Student: The target is ribonuclease VapC from Chloroflexota: MTYLLDTCVISEFTRRQPNERVVRWLSEADEDTLYLSVLSIGEIQHGIERLENSPRKEDLRHWLENDLILRFDKRILPLDVPTLLVWGELIGKLEREGRKLPAFDGLIAATALAHDLAIVTRNTVDFEPAGVRVFNPWEEG

The starting nanobody, numbered sequentially along its chain, is: QVQLQESGGGLVQPGGSLRLSCAASGSTARPYKMGWYRQPPGKQREWVATILLFGLADYADSVKGRFAISRDNAKNTVYLQMNDLKPEDTAVYYCNAELGGDESWGQGTQVTVSS

This is the structural model for those sequences.
């Protein structure tokens, strides 16, 4: 099984006391089966940059640029043309059904569909309309 | 239980460098948190550095800027690069790991910085 990690999963590992179920699941997973979206990189950068200036903020900047990005390297998936065509099809279908996905969730779902990945997230309900497989390590596991 | 094996200790002159390694075995799971502690002669064990699963690191003030912790998750190994060593860095260095709420310790490796 290959997985697309939602931003909330990565953010859990910057917390002082991360959830033990999430920690266990990630500790047991094969890292080569774990993928990120470029969107998650952007969301993490946004979260860091909105912090007040501090040594912690600088540590997080260093970690993002020199550790996280390098560790995932070729497993950070882009928003390319094939992915965005999947996105357009997904959103168009949902809109005909009177349903709306937040923009980032729709792009994450499209990335997962385009690459045949399961989404790992705390917010499984938000992805159910997309017909993508989702897994919540906070509740399972 | 995770088994921890330190290596790389030794005798070094002030200003020198050493690289410590700690390999984790006995489980296929990667520890969420790995780190280094040290026990100087006649003193209590003190924290040196910690690194989380995806590389977020933190250091004691006394070693910040001189020591660098890193981890290789494929080898389940944590490293401590120690530069600009001082006599006060002389200690037994212990590897520590946390997995599933359980804490594990290595047997320690001696680092001696001769004055």
């Amino acid at each position: 099984m290959t997985y697309l990690l939602d931003t909330c999963v990565i953010s859990e590992f910057t917390r002082r006391q991360p959830n033990e179920r999430v920690v266990r699941w990630l500790s047991e997973a094969d890292e080569d089966t774990l993928y990120l979206s470029v969107l998650s990189i952007g969301e993490i950068q946004h979260g860091i940059e909105r912090l007040e200036n501090s040594p912690r903020k600088e540590d997080l900047r260093h970690w993002l640029e020199n550790d996280l990005i390098l560790r995932f390297d070729k497993r950070i998936l882009p928003l390319d043309v094939p992915t965005l065509l999947v996105w357009g099809e997904l959103i168009g279908k949902l809109e005909r059904e009177g349903r709306k996905l937040p923009a980032f969730d729709g792009l994450i779902a499209a990335t997962a569909l385009a690459h045949d990945l399961a989404i790992v997230t705390r917010n499984t309900v938000d992805f159910e309309p997309a017909g993508v497989r989702v897994f919540n390590p906070w509740e399972e596991g | 239980q995770v088994q921890l094996q330190e290596s790389g200790g030794g005798l070094v002159q002030p200003g020198g460098s050493l690289r410590l390694s700690c390999a984790a075995s006995g489980s296929t799971a990667r520890p969420y948190k790995m780190g280094w502690y040290r026990q100087p002669p006649g003193k209590q064990r003190e924290w040196v550095a910690t690194i989380l699963l995806f590389g977020l690191a933190d250091y004691a003030d006394s070693v910040k800027g001189r020591f660098a912790i890193s981890r290789d998750n494929a080898k389940n190994t944590v490293y401590l690069q120690m530069n600009d060593l001082k006599p006060e860095d002389t200690a037994v260095y212990y590897c520590n790991a946390e997995l599933g709420g359980d804490e594990s310790w290595g047997q320690g490796t001696q680092v001696t910085v001769s004055s």

Tutor: All structures and outcomes here are computed predictions, with nothing measured in a lab.

Student: Phenylalanine in place of the binder's Leu56, in CDR2, would impair recognition of the target. True?

Tutor: True, predicted recognition is severely impaired. Leucine rests against the target's Thr14, Leu60 and Trp63, whereas the variant cannot be placed reliably. The ring may not fit in this setting, and the starting design remains the current lead.

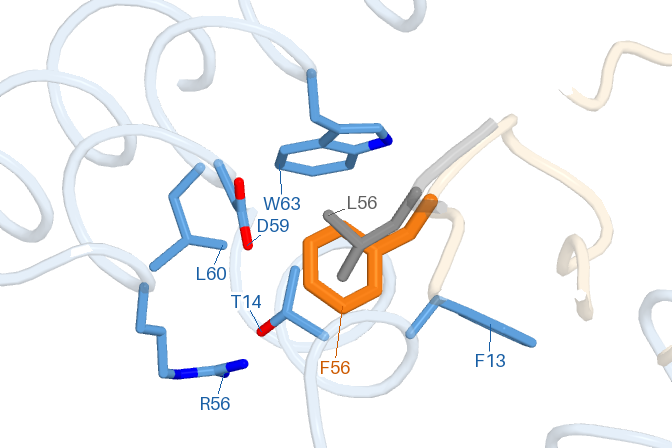
Phenylalanine (new, orange) in place of Leu56 (old, gray), with target residues including Thr14, Leu60 and Trp63 in blue. These views use one predicted model apiece and draw its polar contacts as dashes; the text follows the consensus of the predictions, so the two can differ.

Student: Would ordering leucine in place of Phe54, also in CDR2, give me a better binder?

Tutor: Yes, a better binder is predicted, and it becomes the current lead. Leucine keeps the hydrophobic contacts with target Ile10, Phe13, Leu26 and Phe72, and the backbone hydrogen bond to Trp63. It loses target Leu68, and binder Leu53 leaves target Phe13, so the contacts don't explain the gain.

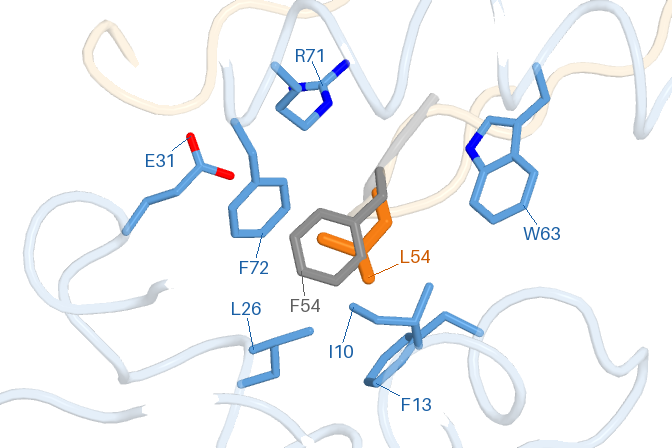
Leucine in place of Phe54, among target Ile10, Phe13, Leu26 and Phe72.

Student: Is the variant with phenylalanine in place of Tyr32, leucine in place of Gly55 and threonine in place of Leu99 predicted to be better?

Tutor: No, predicted far worse, with no dependable binding arrangement. In the current lead, Tyr32 in CDR1 lies against target Phe13, Pro18 and Val23, Gly55 in CDR2 grazes target Trp63, Asp67 and Arg71, and Leu99 in CDR3 brushes target Ser27. No single change can be blamed.

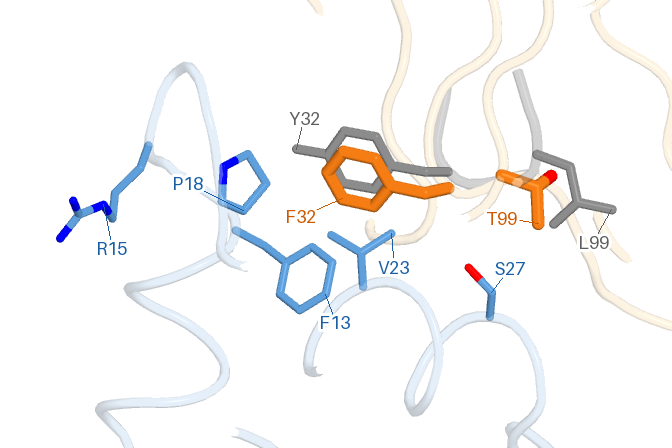
Phenylalanine in place of Tyr32 and threonine in place of Leu99, near target Phe13, Pro18, Val23 and Ser27.

Student: With Leu54 present, phenylalanine in place of Leu56 would impair recognition. True?

Tutor: True, predicted recognition again falls sharply. Leucine's packing against target Thr14, Leu60 and Trp63 gives way to an uncertain placement, so shrinking residue 54 apparently doesn't make room for this ring.

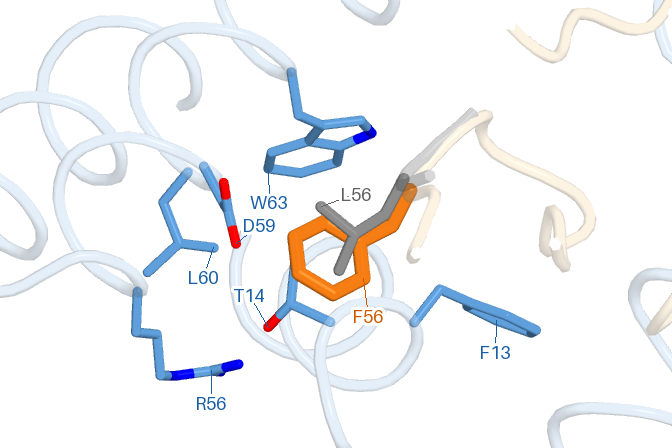
Phenylalanine in place of Leu56, beside target Thr14, Leu60 and Trp63.

Student: Would I get a better binder with serine in place of both Thr28 and Ala29, arginine in place of Lys33 and phenylalanine in place of Leu54?

Tutor: No, a worse one is expected. In CDR1, residue 28 loses a faint contact with target Ser27, residue 29 still meets target Glu28, and residue 33 has no lasting partner. Phe54 adds target Leu68 and Arg71, and binder Arg30 gains a salt bridge to target Glu31. Extra contacts need not improve a design.

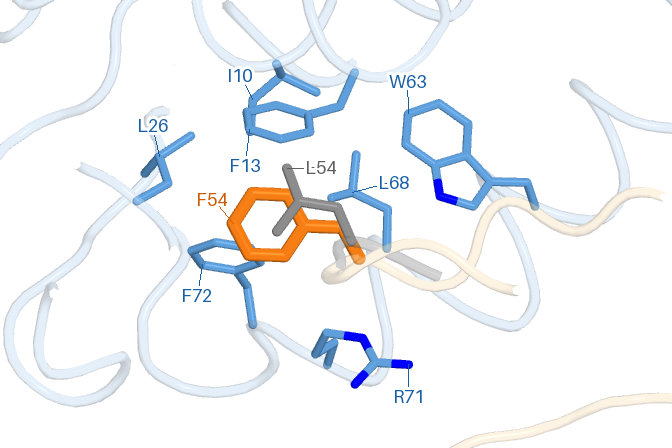
Phenylalanine in place of Leu54, among target Phe13, Leu68, Arg71 and Phe72.

Student: Is tryptophan in place of Tyr32 predicted to make the better binder?

Tutor: Yes, predicted better, and it is carried forward. Tryptophan keeps target Pro18 and Val23 while giving up Phe13. Its broader ring may cover those two nonpolar side chains more effectively.

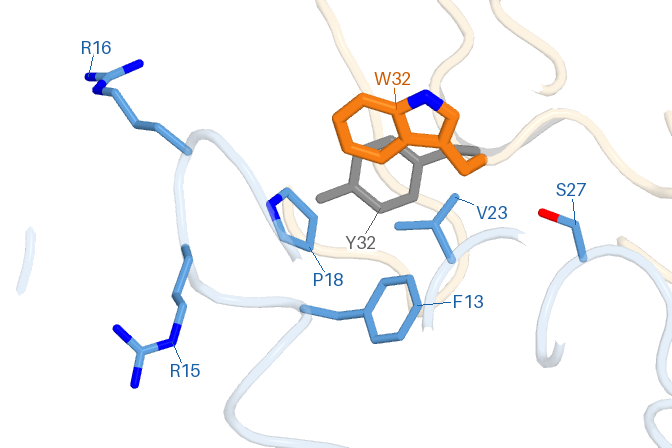
Tryptophan in place of Tyr32, near target Phe13, Pro18 and Val23.

Student: Tyrosine in place of Trp32, with phenylalanine in place of both Met34 and Leu54, would impair recognition. True?

Tutor: True, and the predicted loss is large. Tyr32 trades target Pro18 for Phe13, Phe54 adds target Leu68, and residue 34 in CDR1 stays off the interface. Binder Lys64 also loses its salt bridge to target Asp59. Undoing two earlier gains may be enough to account for this.

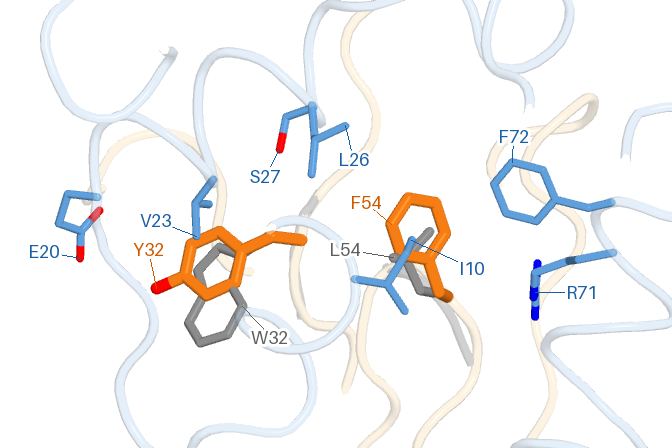
Phenylalanine in place of Leu54 and tyrosine in place of Trp32, near target Ile10, Val23, Leu26 and Phe72.

Student: Would ordering histidine in place of Gly55 give me a better binder?

Tutor: No, a much worse one is predicted, without a trustworthy docking position. Glycine only skims target Trp63, Asp67 and Arg71. There may be little room for a side chain, or the loop may need glycine's backbone freedom, and either fits the earlier trial containing Leu55.

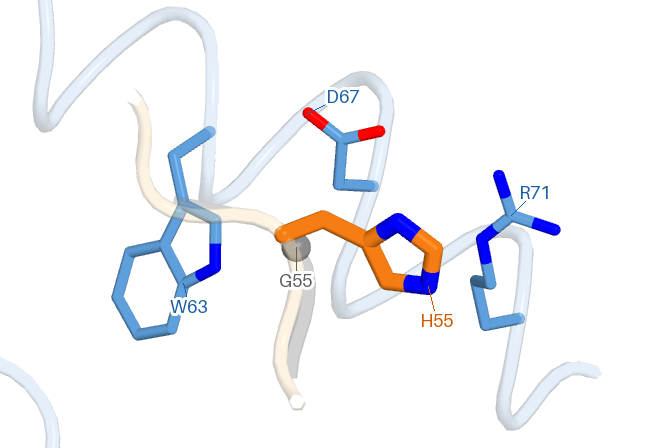
Histidine in place of Gly55, beside target Trp63, Asp67 and Arg71.

Student: Take arginine in place of Leu53, phenylalanine in place of both Leu54 and Leu56, and proline in place of Gly100. Is that variant predicted to be better?

Tutor: Yes, predicted better, and all four changes enter the current lead. Arg53 in CDR2 packs against target Phe13 and Leu26 as leucine does, but its charged tip adds a salt bridge to target Glu31 and hydrogen bonds to the backbone of target Leu26 and Ala29. Phe54 additionally reaches target Leu5, and Phe56 target Asp59. In CDR3, where glycine has no steady partner, Pro100 settles against target Val23, Arg24 and Ser27.

Binder Arg30 also shifts, losing hydrogen bonds to target Ser27 and Ala29 and pairing with target Asp30. The credit belongs to the combination.

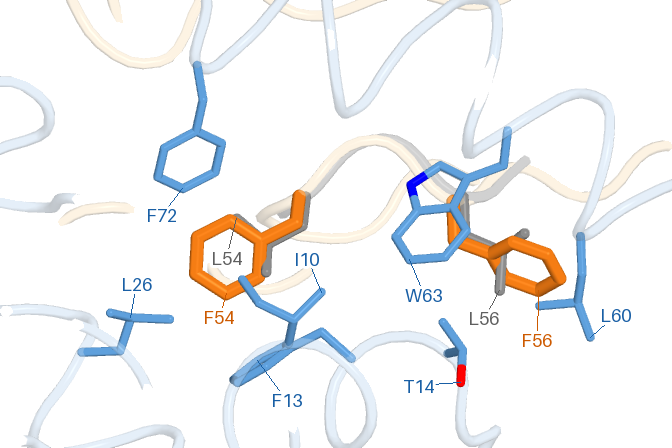
Phenylalanine in place of Leu54 and Leu56, among target Ile10, Phe13, Leu60 and Trp63.

Student: Methionine in place of Ile51, in CDR2, would impair recognition. True?

Tutor: True, modelled recognition is far poorer. Isoleucine's light touch on target Arg71 disappears, as does the backbone hydrogen bond from the binder's own Arg71 to that residue. Binder Trp47 and Asp58 pick up target Arg16, while Phe56 leaves target Asp59. Branched isoleucine may help hold the loop in position.

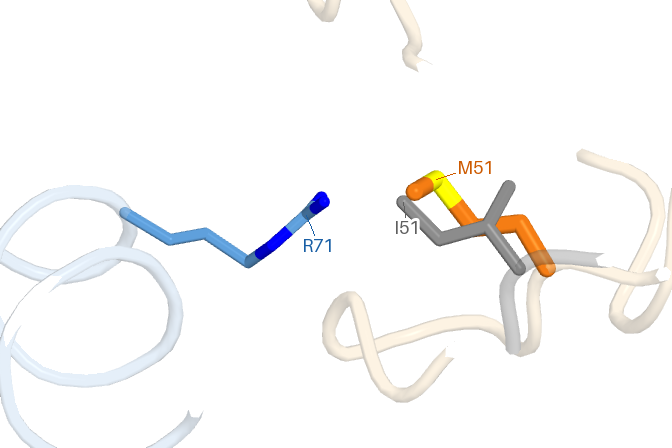
Methionine in place of Ile51, near target Arg71.

Student: Would ordering glutamine in place of Glu98, in CDR3, give me a better binder?

Tutor: No, an equivalent binder is predicted, so Glu98 stays. Neither residue contacts the target consistently, which suggests this charge matters little.

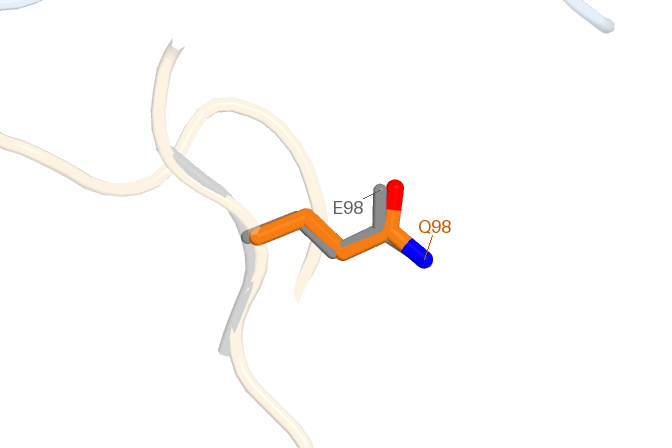
Glutamine in place of Glu98, with no target residue close enough to draw.

Student: Is the variant with leucine in place of Arg53, Phe54 and Phe56 predicted to be better?

Tutor: No, predicted worse. Leu53 keeps only its packing on target Leu26 and cannot supply arginine's salt bridge or hydrogen bonds. Leu54 loses target Leu5, and Leu56 target Asp59. Since Pro100 remains, the three replaced residues evidently contribute as a group.

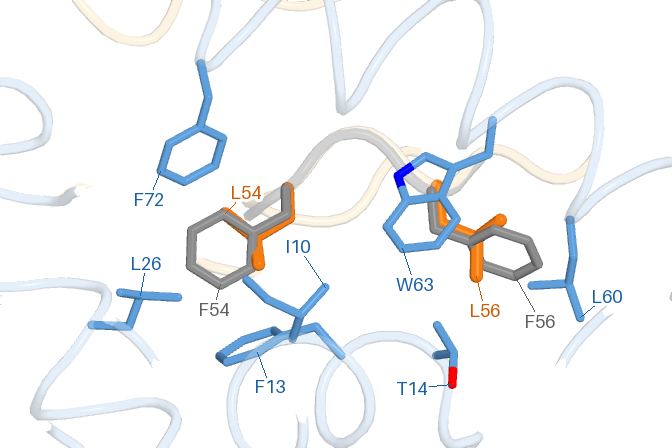
Leucine in place of Phe54 and Phe56, among target Ile10, Phe13, Leu60 and Trp63.

Student: Phenylalanine in place of Trp32, methionine in place of Phe54 and leucine in place of Pro100 would impair recognition. True?

Tutor: True, predicted recognition drops steeply, and no convincing complex emerges. The changes alter the residues covering target Pro18 and Val23, the hydrophobic patch around Phe13, and the helix bearing Arg24 and Ser27. Staying nonpolar seems insufficient, though the three effects can't be separated.

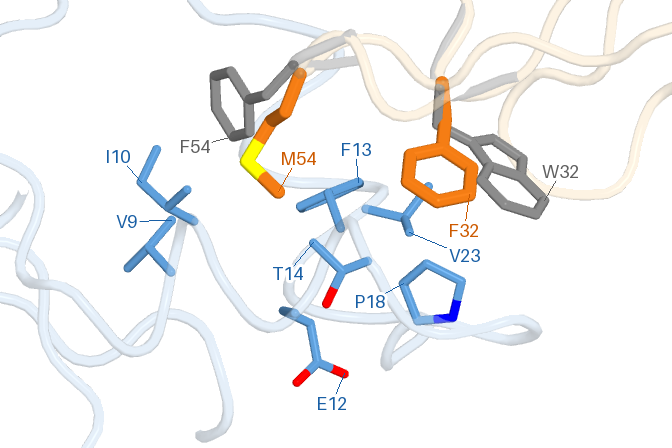
Methionine in place of Phe54 and phenylalanine in place of Trp32, overlaid on the earlier design's pose near target Ile10, Phe13, Pro18 and Val23.

Student: Would phenylalanine in place of Trp32 alone give me a better binder?

Tutor: No, a far worse one is expected. The smaller ring keeps target Val23 but loses Pro18, and a new salt bridge from binder Asp58 to target Arg16 doesn't compensate. Tyrosine also trails tryptophan, so ring size probably matters here.

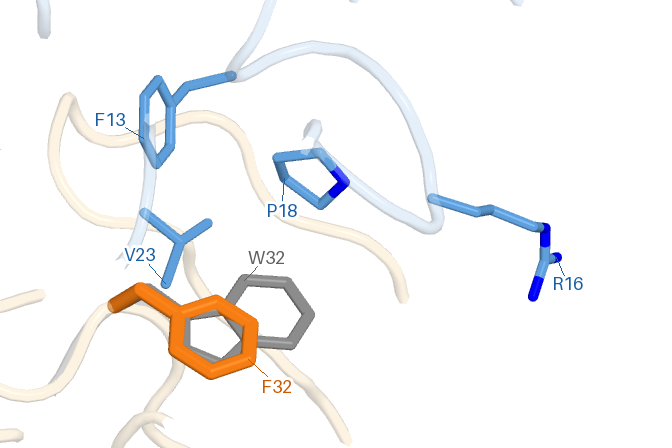
Phenylalanine in place of Trp32, near target Arg16, Pro18 and Val23.

Student: Is leucine in place of Phe56, by itself, predicted to be better?

Tutor: No, predicted worse. Leucine retains target Thr14, Leu60 and Trp63 but loses Asp59, and binder Leu52 parts from target Phe13. The ring that was so damaging earlier is now preferred, perhaps because the intervening changes seat the loop differently.

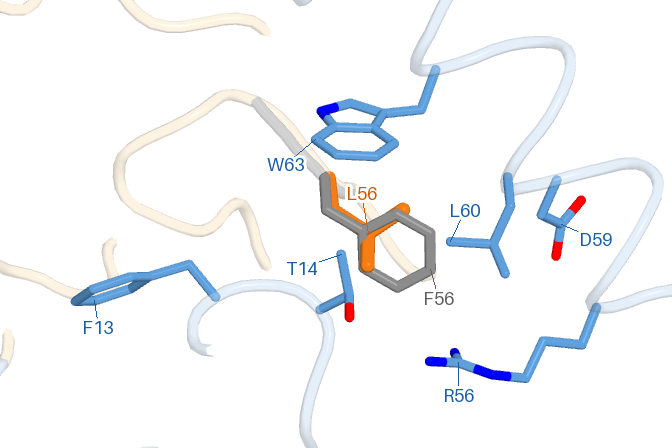
Leucine in place of Phe56, beside target Thr14, Asp59, Leu60 and Trp63.

Student: Isoleucine in place of Arg30, phenylalanine in place of Met34 and methionine in place of Leu52 would impair recognition. True?

Tutor: Not true; recognition is predicted to improve, making this the current lead. Ile30 in CDR1 keeps the backbone hydrogen bond with target Ser27, though it loses packing there and the salt bridge to target Asp30. Phe34 stays off the interface. In CDR2, the longer Met52 reaches target Pro18 as well as Phe13, which may help, but no change is isolated.

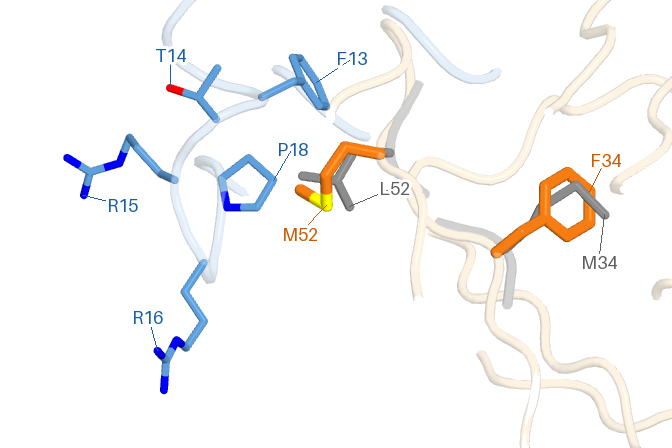
Methionine in place of Leu52 and phenylalanine in place of Met34, with target Phe13 and Pro18.

Student: Would ordering phenylalanine in place of Arg53 give me a better binder?

Tutor: No, a worse one is predicted. The ring still meets target Phe13 and Leu26, and its backbone bonds to target Arg71. However, the salt bridge to target Glu31 and the hydrogen bonds to target Leu26 and Ala29 vanish, suggesting that arginine's polar tip matters.

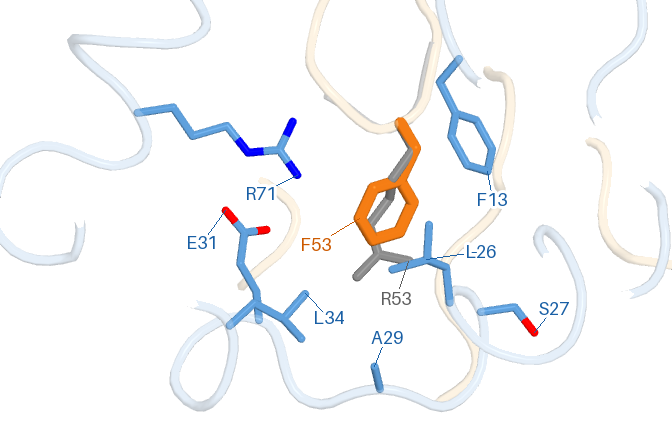
Phenylalanine in place of Arg53, near target Phe13, Leu26, Ala29 and Glu31.

Student: Is the variant with arginine in place of Ile30, leucine in place of Met52 and glycine in place of Pro100 predicted to be better?

Tutor: No, predicted far worse. Arg30 regains target Asp30, and Leu52 swaps target Pro18 for Thr14. Gly100 merely grazes target Val23, where proline covers Val23, Arg24 and Ser27. Losing proline's packing and rigidity is a plausible cause, but the other changes may share the blame.

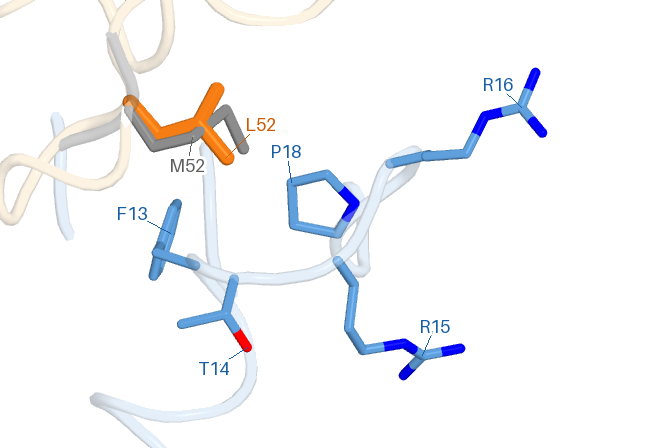
Leucine in place of Met52, near target Phe13, Thr14 and Pro18.

Student: Which design is best overall?

Tutor: The one carrying Ile30, Trp32, Phe34, Met52, Arg53, Phe56 and Pro100, with the original Phe54 restored. It is predicted to be far better than the start, with a confidently modelled interface.

Its sequence is: QVQLQESGGGLVQPGGSLRLSCAASGSTAIPWKFGWYRQPPGKQREWVATIMRFGFADYADSVKGRFAISRDNAKNTVYLQMNDLKPEDTAVYYCNAELPGDESWGQGTQVTVSS

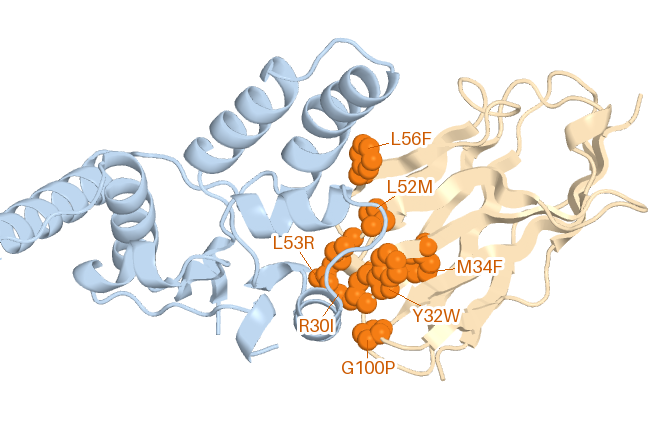
The final complex, with the target pale blue, the binder pale orange and side chains that differ from the start as orange spheres.

Student: What does this target want from a binder?

Tutor: The predictions favor a hydrophobic CDR2 with a charged anchor. Phe54 sits among target Leu5, Ile10, Phe13, Leu26 and Phe72, while Phe56 covers target Thr14, Asp59, Leu60 and Trp63. These rings depend on their setting, since leucine does better at both positions in early designs. Arg53 supplies both a greasy stem and a positive tip for target Glu31 and the nearby backbone.

They also favor a broad aromatic ring at binder position 32, over target Pro18 and Val23. Pro100 against the target helix and Met52 between target Phe13 and Pro18 extend the packing, although their support comes only from combined changes. They argue against shrinking Trp32, making position 53 purely hydrophobic, putting bulk at Gly55 or exchanging Ile51 for methionine, even though those last two positions hardly touch the target.